The binder, a nanobody, covered a patch of strands and adjoining loops on a YwqK family antitoxin from Saccharothrix, a surface where exposed hydrophobic side chains lay among charged ones. However plausible they look, the structures and binding effects described here were all computed, and none was measured.

Target sequence: MRIDQDDTYVDDTQRVLHEGELFTGELETRDANGDLLELANYYEGVEHGVQEQWYPGGREKVQGISKMGKAVGDWYQWHPNGRLAVHRMFDDNGWPLHVKRWYAEGDLIQDEKLS

Starting nanobody: EVQLVESGGGLVQPGGSLTLSCAASGFTFGDHIMAWYRQAPGKKRELVAGVSDPSNIRYMDSVKGRFTISRDNAKNSVYLQMNSLRAEDTAVYYCAALAKHWYLPDYWGQGTLVTVSS

Here is the predicted structure of the unmutated complex.
Amino acid sequence: MRIDQDDTYVDDTQRVLHEGELFTGELETRDANGDLLELANYYEGVEHGVQEQWYPGGREKVQGISKMGKAVGDWYQWHPNGRLAVHRMFDDNGWPLHVKRWYAEGDLIQDEKLS
Amino acid sequence: EVQLVESGGGLVQPGGSLTLSCAASGFTFGDHIMAWYRQAPGKKRELVAGVSDPSNIRYMDSVKGRFTISRDNAKNSVYLQMNSLRAEDTAVYYCAALAKHWYLPDYWGQGTLVTVSS
């Protein structure tokens, strides 16, 4: 089931609902021009599965996977020019392992082991 | 303005105890894993302990059984109880807020010095 973010409600525990029920499916966000900006996967009101964002015009901005509300595995963010901006690594329980960041021109800003 | 303010560091004899405290402000406390890191002279900064929630706590091996981390979400504070202190525990201890969400930054305190010496 794929619905627009405007058709949802968030309860006091930050879970997403659609028509009074905890949402399972894909939640999309579009800009005023109709461009897809975000596609977020949910299971029973929490982020679960692939999470993606795009710049207007369709170039990928963010990609990662959530598991029952936790970021897991490798998460990527790109600069508008298509170069990698951020690489975050999480373990299967959502603990941060490592973070790398780059300038848009490609030079390293940060390379830090967190666990 | 984000602040992480450490306190409780100092000089203590081997076998002694200290409690470190970190008061947080300027961000949503529940969106972060709270952690203590330490850095001894000439060494890399290392994770000492972290807490996400009461069922999700981690310790480095050398401090297990001696150190206890806890967080108080009502006071936006995290604590490190350090017992049975050893000379090798001497370091600057840093409070850290590690983002649970990809879009939030991590935050670091200024550090508090712990010296374990006779």

Numbering runs sequentially along each chain, without an antibody scheme. At the start, the binder's Ile33, Asn56 and Arg58 gathered around target Trp95, with binder Leu98 against the neighbouring Pro96. In CDR3, Trp102 lay across the target's strands, while its backbone and that of Leu104 hydrogen-bonded to target Arg88. From the framework, Tyr37 and Trp108 met target Leu114, and Arg45 paired with target Glu112.

## Arg58Ile and His101Lys

After Arg58Ile in CDR2 and His101Lys in CDR3, the binder showed a loss in predicted affinity relative to the starting design. Ile58 still leaned on target Trp95 but could not replace the salt bridge to target Asp91. Position 101 merely traded a glancing contact with target Arg88 for one with Gly69. The missing bridge was the likelier cost, though neither mutation was tested alone.

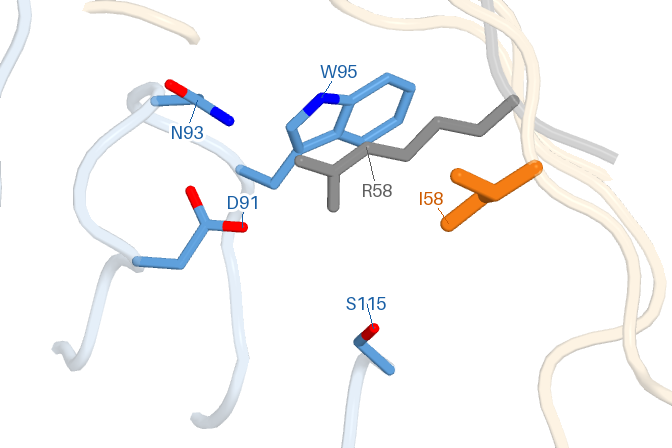
Arg58Ile, with the old side chain in gray, the new one in orange, and target Asp91, Asn93, Trp95 and Ser115 in blue. The close-ups each come from a single predicted structure, whose polar contacts are dashed; only those that persist from model to model count as bonds in the text.

## Asn56Arg and Arg58Tyr

With Asn56Arg and Arg58Tyr adopted in CDR2, the target was expected to be held far more weakly. Asn56 had hydrogen-bonded to target Trp95, and Arg58 had paired with target Asp91. The mutant could not be placed reliably, so its contacts were unknown, although tyrosine lacked the charge for a salt bridge.

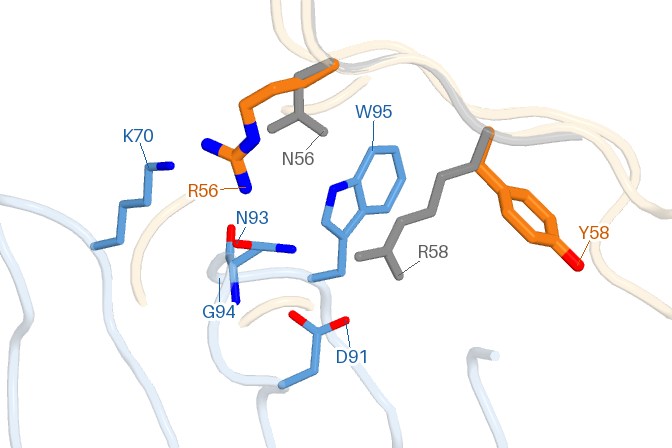
Asn56Arg and Arg58Tyr laid onto the earlier pose, near target Lys70, Asp91 and Trp95.

## Ile33Leu, Asn56Arg, Arg58Lys and Tyr103Arg

According to the prediction, Ile33Leu, Asn56Arg, Arg58Lys and Tyr103Arg made the binder far worse at holding the target. The first three altered the residues around target Trp95, whereas Tyr103 in CDR3 had made no lasting contact. No dependable binding mode emerged, and no single mutation could be blamed.

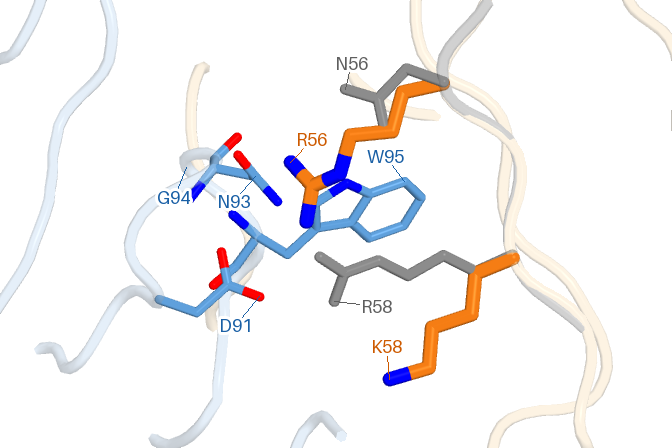
Arg58Lys and Asn56Arg superposed on the earlier pose, beside target Asp91, Asn93 and Trp95.

## Gly50Leu and Arg58Gly

Gly50Leu and Arg58Gly left the modelled hold much looser, and the starting design remained the current lead. The mutant's position on the target was uncertain. Gly50 in CDR2 had just grazed target Trp95, so leucine may have crowded that ring, while glycine at 58 removed the side chain that had reached both Trp95 and Asp91.

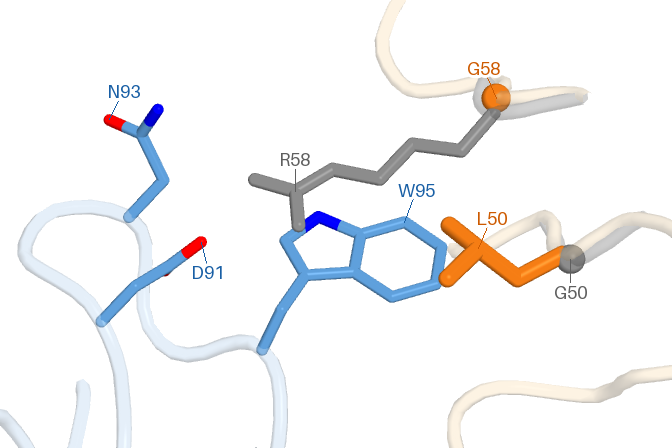
Arg58Gly and Gly50Leu laid onto the earlier pose, with target Asp91, Asn93 and Trp95.

## Ser52Tyr and Arg58Lys

After Ser52Tyr and Arg58Lys, the binder gained predicted affinity, and this mutant became the current lead. Ser52 in CDR2 had only brushed target Trp95, but the tyrosine lay against the target's Lys70, Gly94 and Trp95. Lys58 kept arginine's salt bridge and packing, and binder Ile33 now also reached target Pro96. The broad aromatic ring probably covered the loop better, although its contribution was not isolated.

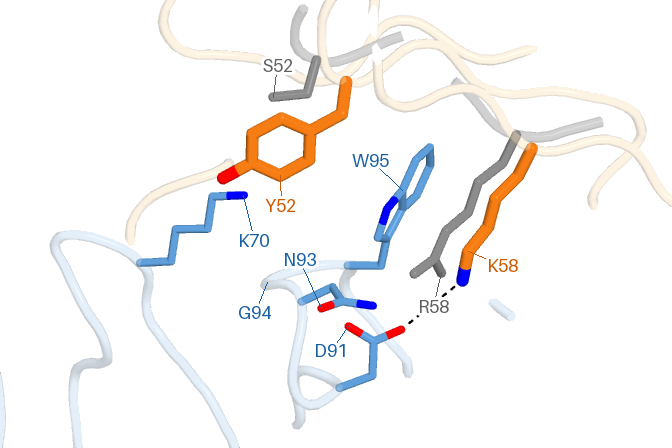
Arg58Lys and Ser52Tyr beside target Lys70, Asp91, Gly94 and Trp95.

## Asp106Asn

With Asp106Asn in CDR3, the target was predicted to be held more tightly, and the mutation was carried forward. Asp106 had formed a salt bridge with target Arg88; asparagine instead hydrogen-bonded to target Glu112. That glutamate also gained a hydrogen bond from binder Trp108 and lost its bridge to binder Arg45. A neutral amide, able to donate a hydrogen bond, apparently suited this acidic neighbour well enough to outweigh the lost charge pairs.

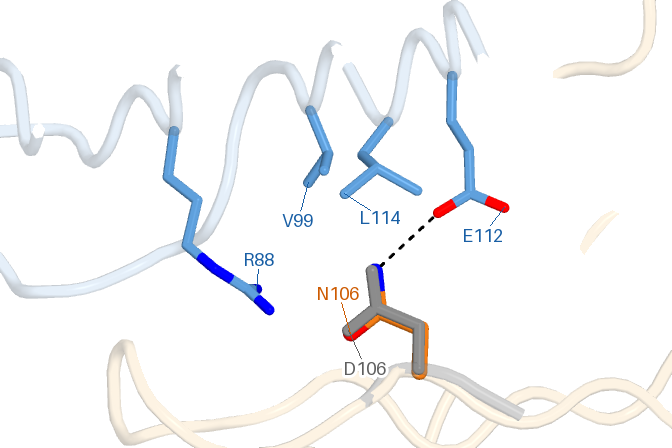
Asp106Asn among target Arg88, Val99, Glu112 and Leu114.

## Tyr52His and Leu104Glu

The prediction had Tyr52His and Leu104Glu making the binder much poorer at holding the target. The smaller His52 ring kept target Lys70 and Trp95 but lost Gly94. Glu104 retained the backbone hydrogen bond to target Arg88, and binder Asn56 gained one to the backbone of target Asn93. Reduced packing or the added charge may have mattered, but the contacts hardly explained so large a drop.

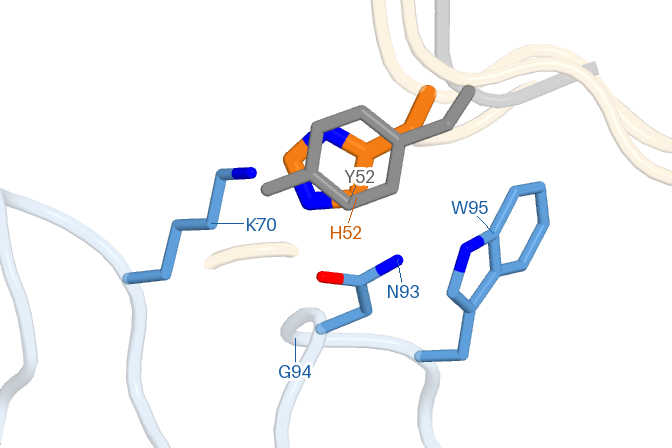
Tyr52His beside target Lys70, Asn93, Gly94 and Trp95.

## Tyr52Gln and Asn106Thr

Tyr52Gln and Asn106Thr left the computed grip far looser than the current lead's. Gln52 only skimmed the target's Lys70, Asn93 and Trp95, where tyrosine had sat firmly. Thr106 lost the hydrogen bond to target Glu112 and scarcely reached it or Leu114. Polarity alone seemed insufficient without the shape to make these contacts.

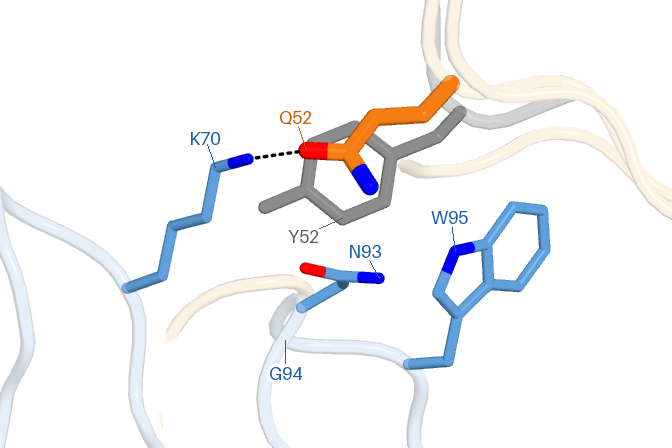
Tyr52Gln with target Lys70, Asn93, Gly94 and Trp95.

## Ile33Val, Tyr52Ser, Lys58Arg and Leu104Glu

After Ile33Val, Tyr52Ser, Lys58Arg and Leu104Glu, predicted affinity fell far below the current lead's. This mutant restored the original CDR2, giving up the tyrosine's packing, and also changed residues facing target Pro96 and Arg88. Without a trustworthy placement, the loss could not be traced to particular contacts.

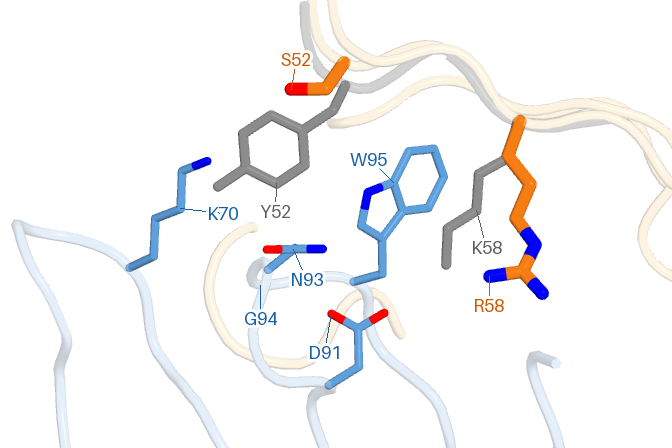
Lys58Arg and Tyr52Ser superposed on the earlier pose, near target Lys70, Asp91 and Trp95.

## Ile33Val and Leu98Val

With Ile33Val in CDR1 and Leu98Val in CDR3, the target was expected to be held more weakly. Val33 still met target Trp95 and Pro96, and Val98 kept Pro96 while adding target Leu114, so the contacts offered no clear explanation. Shortening both side chains around the same proline may have loosened the fit.

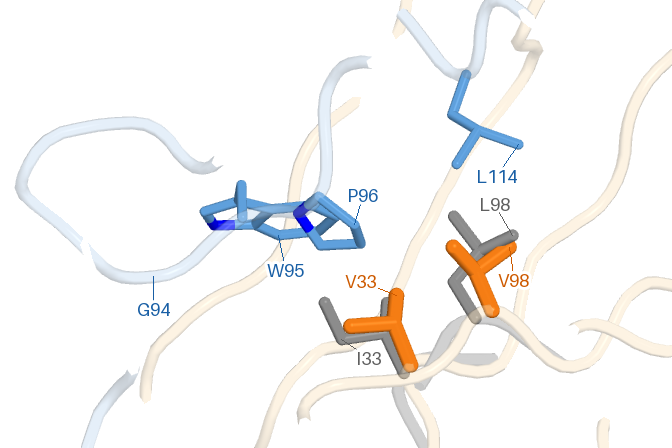
Ile33Val and Leu98Val near target Trp95, Pro96 and Leu114.

## His32Tyr, Ile33Val, Asn56Ser and Leu104Gly

By the prediction, His32Tyr, Ile33Val, Asn56Ser and Leu104Gly made the binder better at holding the target, and all four entered the current lead. Position 32 in CDR1 made no consistent contact before or after, and Val33 kept target Trp95 and Pro96. Ser56 preserved the hydrogen bond to Trp95 without asparagine's packing. Gly104 kept the backbone bond to target Arg88, which needed no side chain, and binder Leu98 gained contact with target Leu114. These modest changes did not reveal which mutation helped.

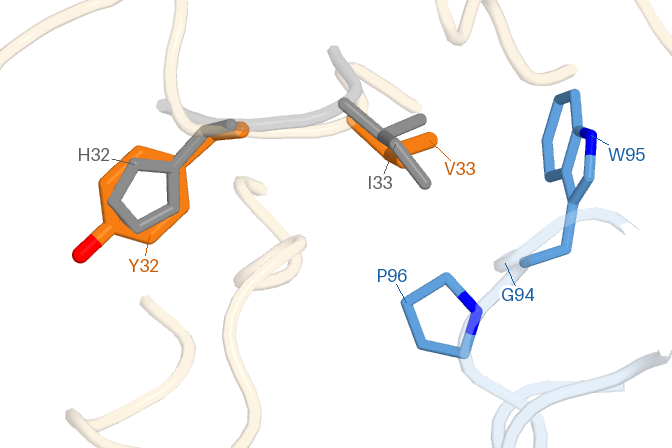
Ile33Val and His32Tyr with target Gly94, Trp95 and Pro96.

## Tyr52Ser, Ser56Arg, Ile57Val and Pro105Tyr

Tyr52Ser, Ser56Arg, Ile57Val and Pro105Tyr loosened the predicted hold. Of the tyrosine's partners, Ser52 retained only target Trp95. Arg56 exchanged the Trp95 hydrogen bond for one to the backbone of target Asn93 and brought its positive charge near target Lys70. Position 57 stayed marginal, while Tyr105 settled against target Arg101, which proline had only grazed. Lost packing and repulsion plausibly outweighed that gain.

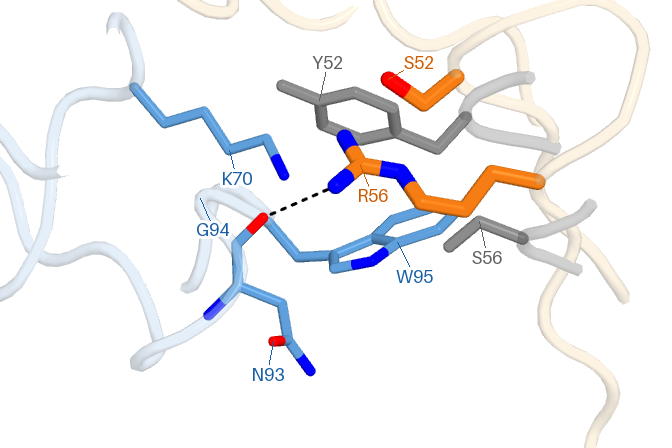
Tyr52Ser and Ser56Arg beside target Lys70, Asn93 and Trp95.

## Val33Ala, Tyr52Ala, Ser56Arg and Asn106Gln

After Val33Ala, Tyr52Ala, Ser56Arg and Asn106Gln, the binder showed a large loss in computed affinity. No reliable arrangement of the complex was found. The alanines cut back side chains that had covered target Trp95, and the other mutations replaced hydrogen-bonding partners of target Trp95 and Glu112; any of them could have contributed.

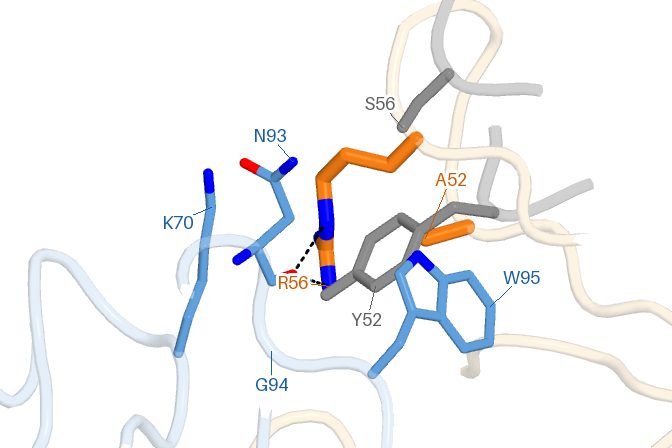
Tyr52Ala and Ser56Arg laid onto the earlier pose, near target Lys70, Gly94 and Trp95.

## Trp102Tyr and Gly104Gln

With Trp102Tyr and Gly104Gln in CDR3, the target was predicted to be held far more weakly. Trp102 had spanned the target's Gln53, Val62, Trp75 and Gln77. Tyrosine hydrogen-bonded to Gln53 but rested only on Val62 and Trp75. Both backbone bonds to target Arg88 survived, which pointed to the smaller ring as a cause, though losing glycine's flexibility may also have hurt.

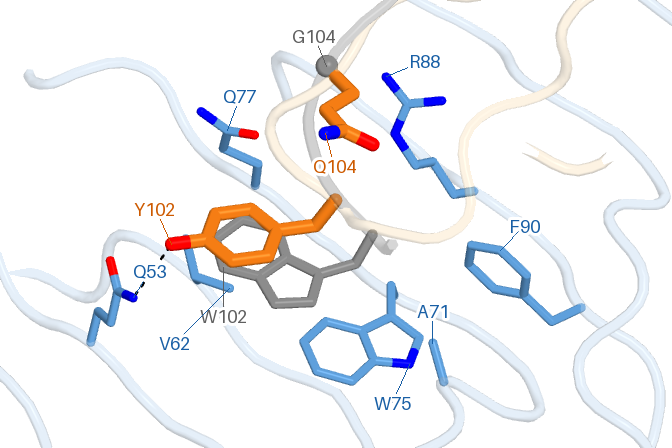
Trp102Tyr and Gly104Gln with target Gln53, Val62, Trp75, Gln77 and Arg88.

## Tyr52Arg and Trp102Pro

In the prediction, Tyr52Arg and Trp102Pro made the binder far worse at holding the target. Arg52 kept target Lys70 and Trp95 and hydrogen-bonded to the Gly94 backbone, but set a like charge beside the lysine. Pro102 made backbone bonds to target Gln77 and Arg88, yet its packing shrank to Trp75. Binder Tyr103 picked up target Gln53 and Val62, evidently without making good the losses.

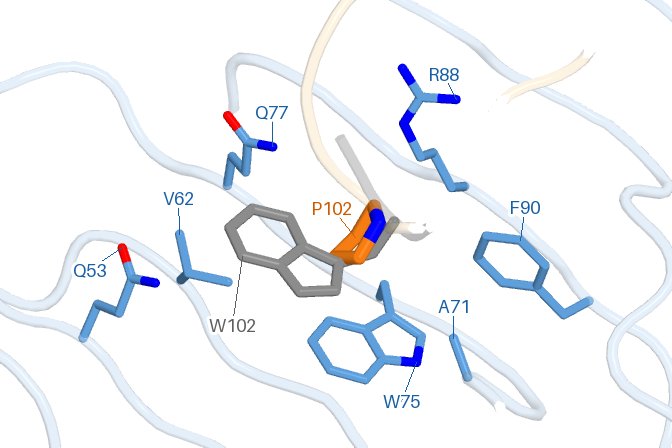
Trp102Pro with target Gln53, Val62, Trp75, Gln77 and Arg88.

## Asn106Tyr

Asn106Tyr alone left the modelled hold far looser. Tyrosine hydrogen-bonded to target Arg88 and lay against target Val99 and Leu114, but target Glu112 lost its bonds to both position 106 and binder Trp108. Further off, binder Val33 lost target Pro96, and binder Trp102 lost target Gln53. The bulky ring seemed to win local contacts by unsettling the wider interface.

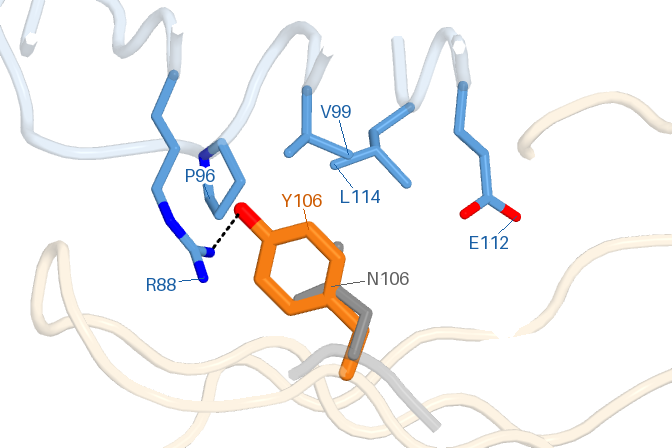
Asn106Tyr among target Arg88, Val99, Glu112 and Leu114.

## Val33Gly, Val51Gly, Tyr52Arg and Leu98Ser

After Val33Gly, Val51Gly, Tyr52Arg and Leu98Ser, predicted affinity dropped steeply. The mutant had no credible placement. Val33, Tyr52 and Leu98 had supplied much of the hydrophobic cover for target Trp95 and Pro96, which was presumably lost. Val51 had hardly met the target, but glycine there could have destabilized CDR2.

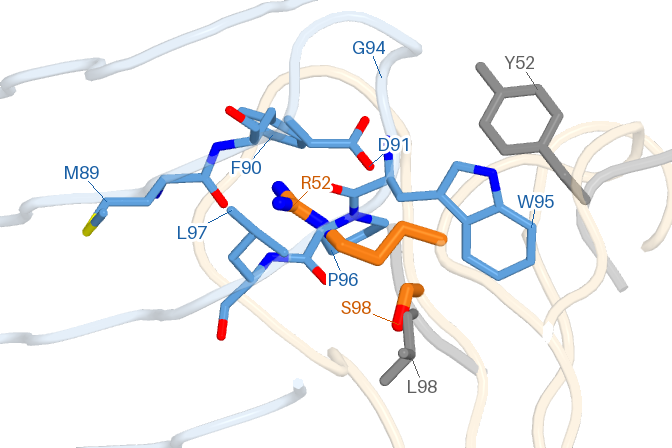
Tyr52Arg and Leu98Ser superposed on the earlier pose, near target Phe90, Gly94, Trp95 and Pro96.

## Lys100Tyr

With Lys100Tyr in CDR3, the target was expected to be held much more weakly. Lysine had lightly touched target Ala71 and Phe90, and tyrosine added only equally faint contacts with Gly69 and Gly94. Binder Ser56 lost its hydrogen bond to target Trp95. The ring may have displaced nearby loops, but the contacts left the size of the loss unexplained.

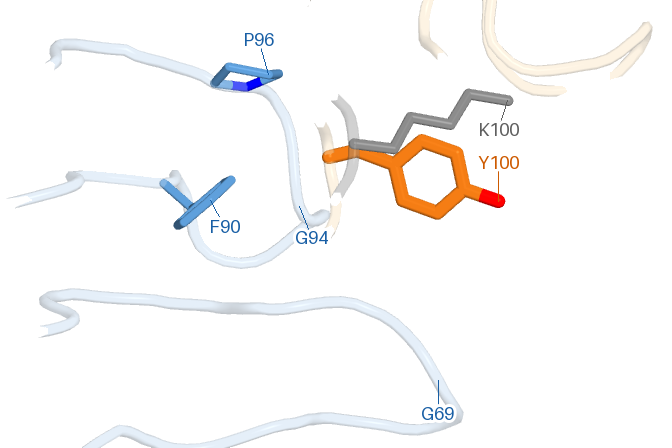
Lys100Tyr near target Gly69, Phe90, Gly94 and Pro96.

## Lys100Arg and Asn106Asp

According to the prediction, Lys100Arg and Asn106Asp made the binder far worse at holding the target. Unlike the peripheral lysine, Arg100 pressed against the similarly charged target Lys70, which lost its contact with binder Tyr52. Asp106 returned from target Glu112 to the Arg88 salt bridge, and the hydrogen bonds from binder Ser56 and Trp108 disappeared. Aspartate had already fared worse than asparagine here, and repulsion at position 100 probably added to the cost.

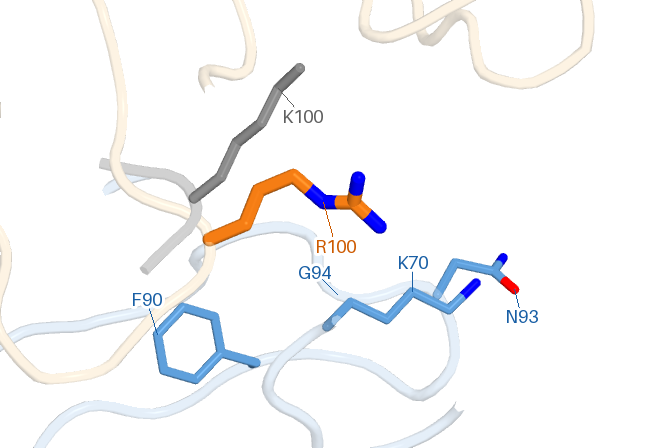
Lys100Arg beside target Lys70, Phe90, Asn93 and Gly94.

## What the target wanted

The best design was the lead established by the eleventh mutant, predicted to bind far better than the start. In all, it carried His32Tyr, Ile33Val, Ser52Tyr, Asn56Ser, Arg58Lys, Leu104Gly and Asp106Asn.

Final nanobody: EVQLVESGGGLVQPGGSLTLSCAASGFTFGDYVMAWYRQAPGKKRELVAGVYDPSSIKYMDSVKGRFTISRDNAKNSVYLQMNSLRAEDTAVYYCAALAKHWYGPNYWGQGTLVTVSS

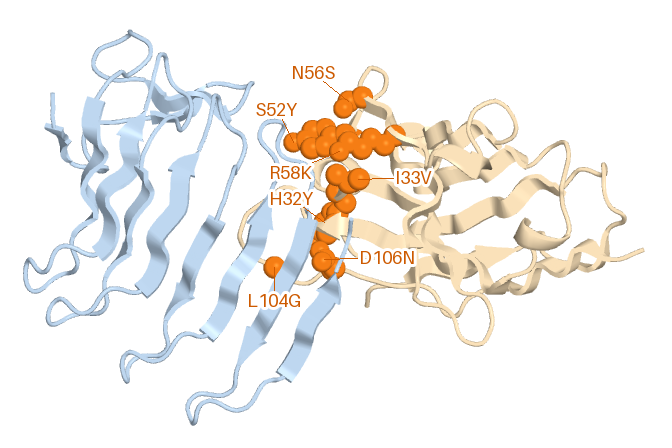
The final complex, with the target in pale blue, the binder in pale orange and the side chains that differ from the start as orange spheres.

The predictions favored a binder that enclosed target Trp95 and Pro96, with tyrosine at 52, aliphatic side chains at 33 and 98, a small hydrogen-bonding residue at 56, and a positive charge at 58 for target Asp91. Over the strands, they favored the broad ring of binder Trp102 and a CDR3 backbone bonded to target Arg88, for which glycine sufficed at 104. The clearest single preference was for binder Asn106 facing target Glu112, beside framework Tyr37 and Trp108 on target Leu114.

They disfavored tyrosine at binder positions 100 and 106, even where it added contacts. Less certainly, since those mutations came in combinations, they also disfavored smaller residues at 52 or 102, an uncharged residue at 58, glutamate at 104, and arginine at 52, 56 or 100, within reach of target Lys70.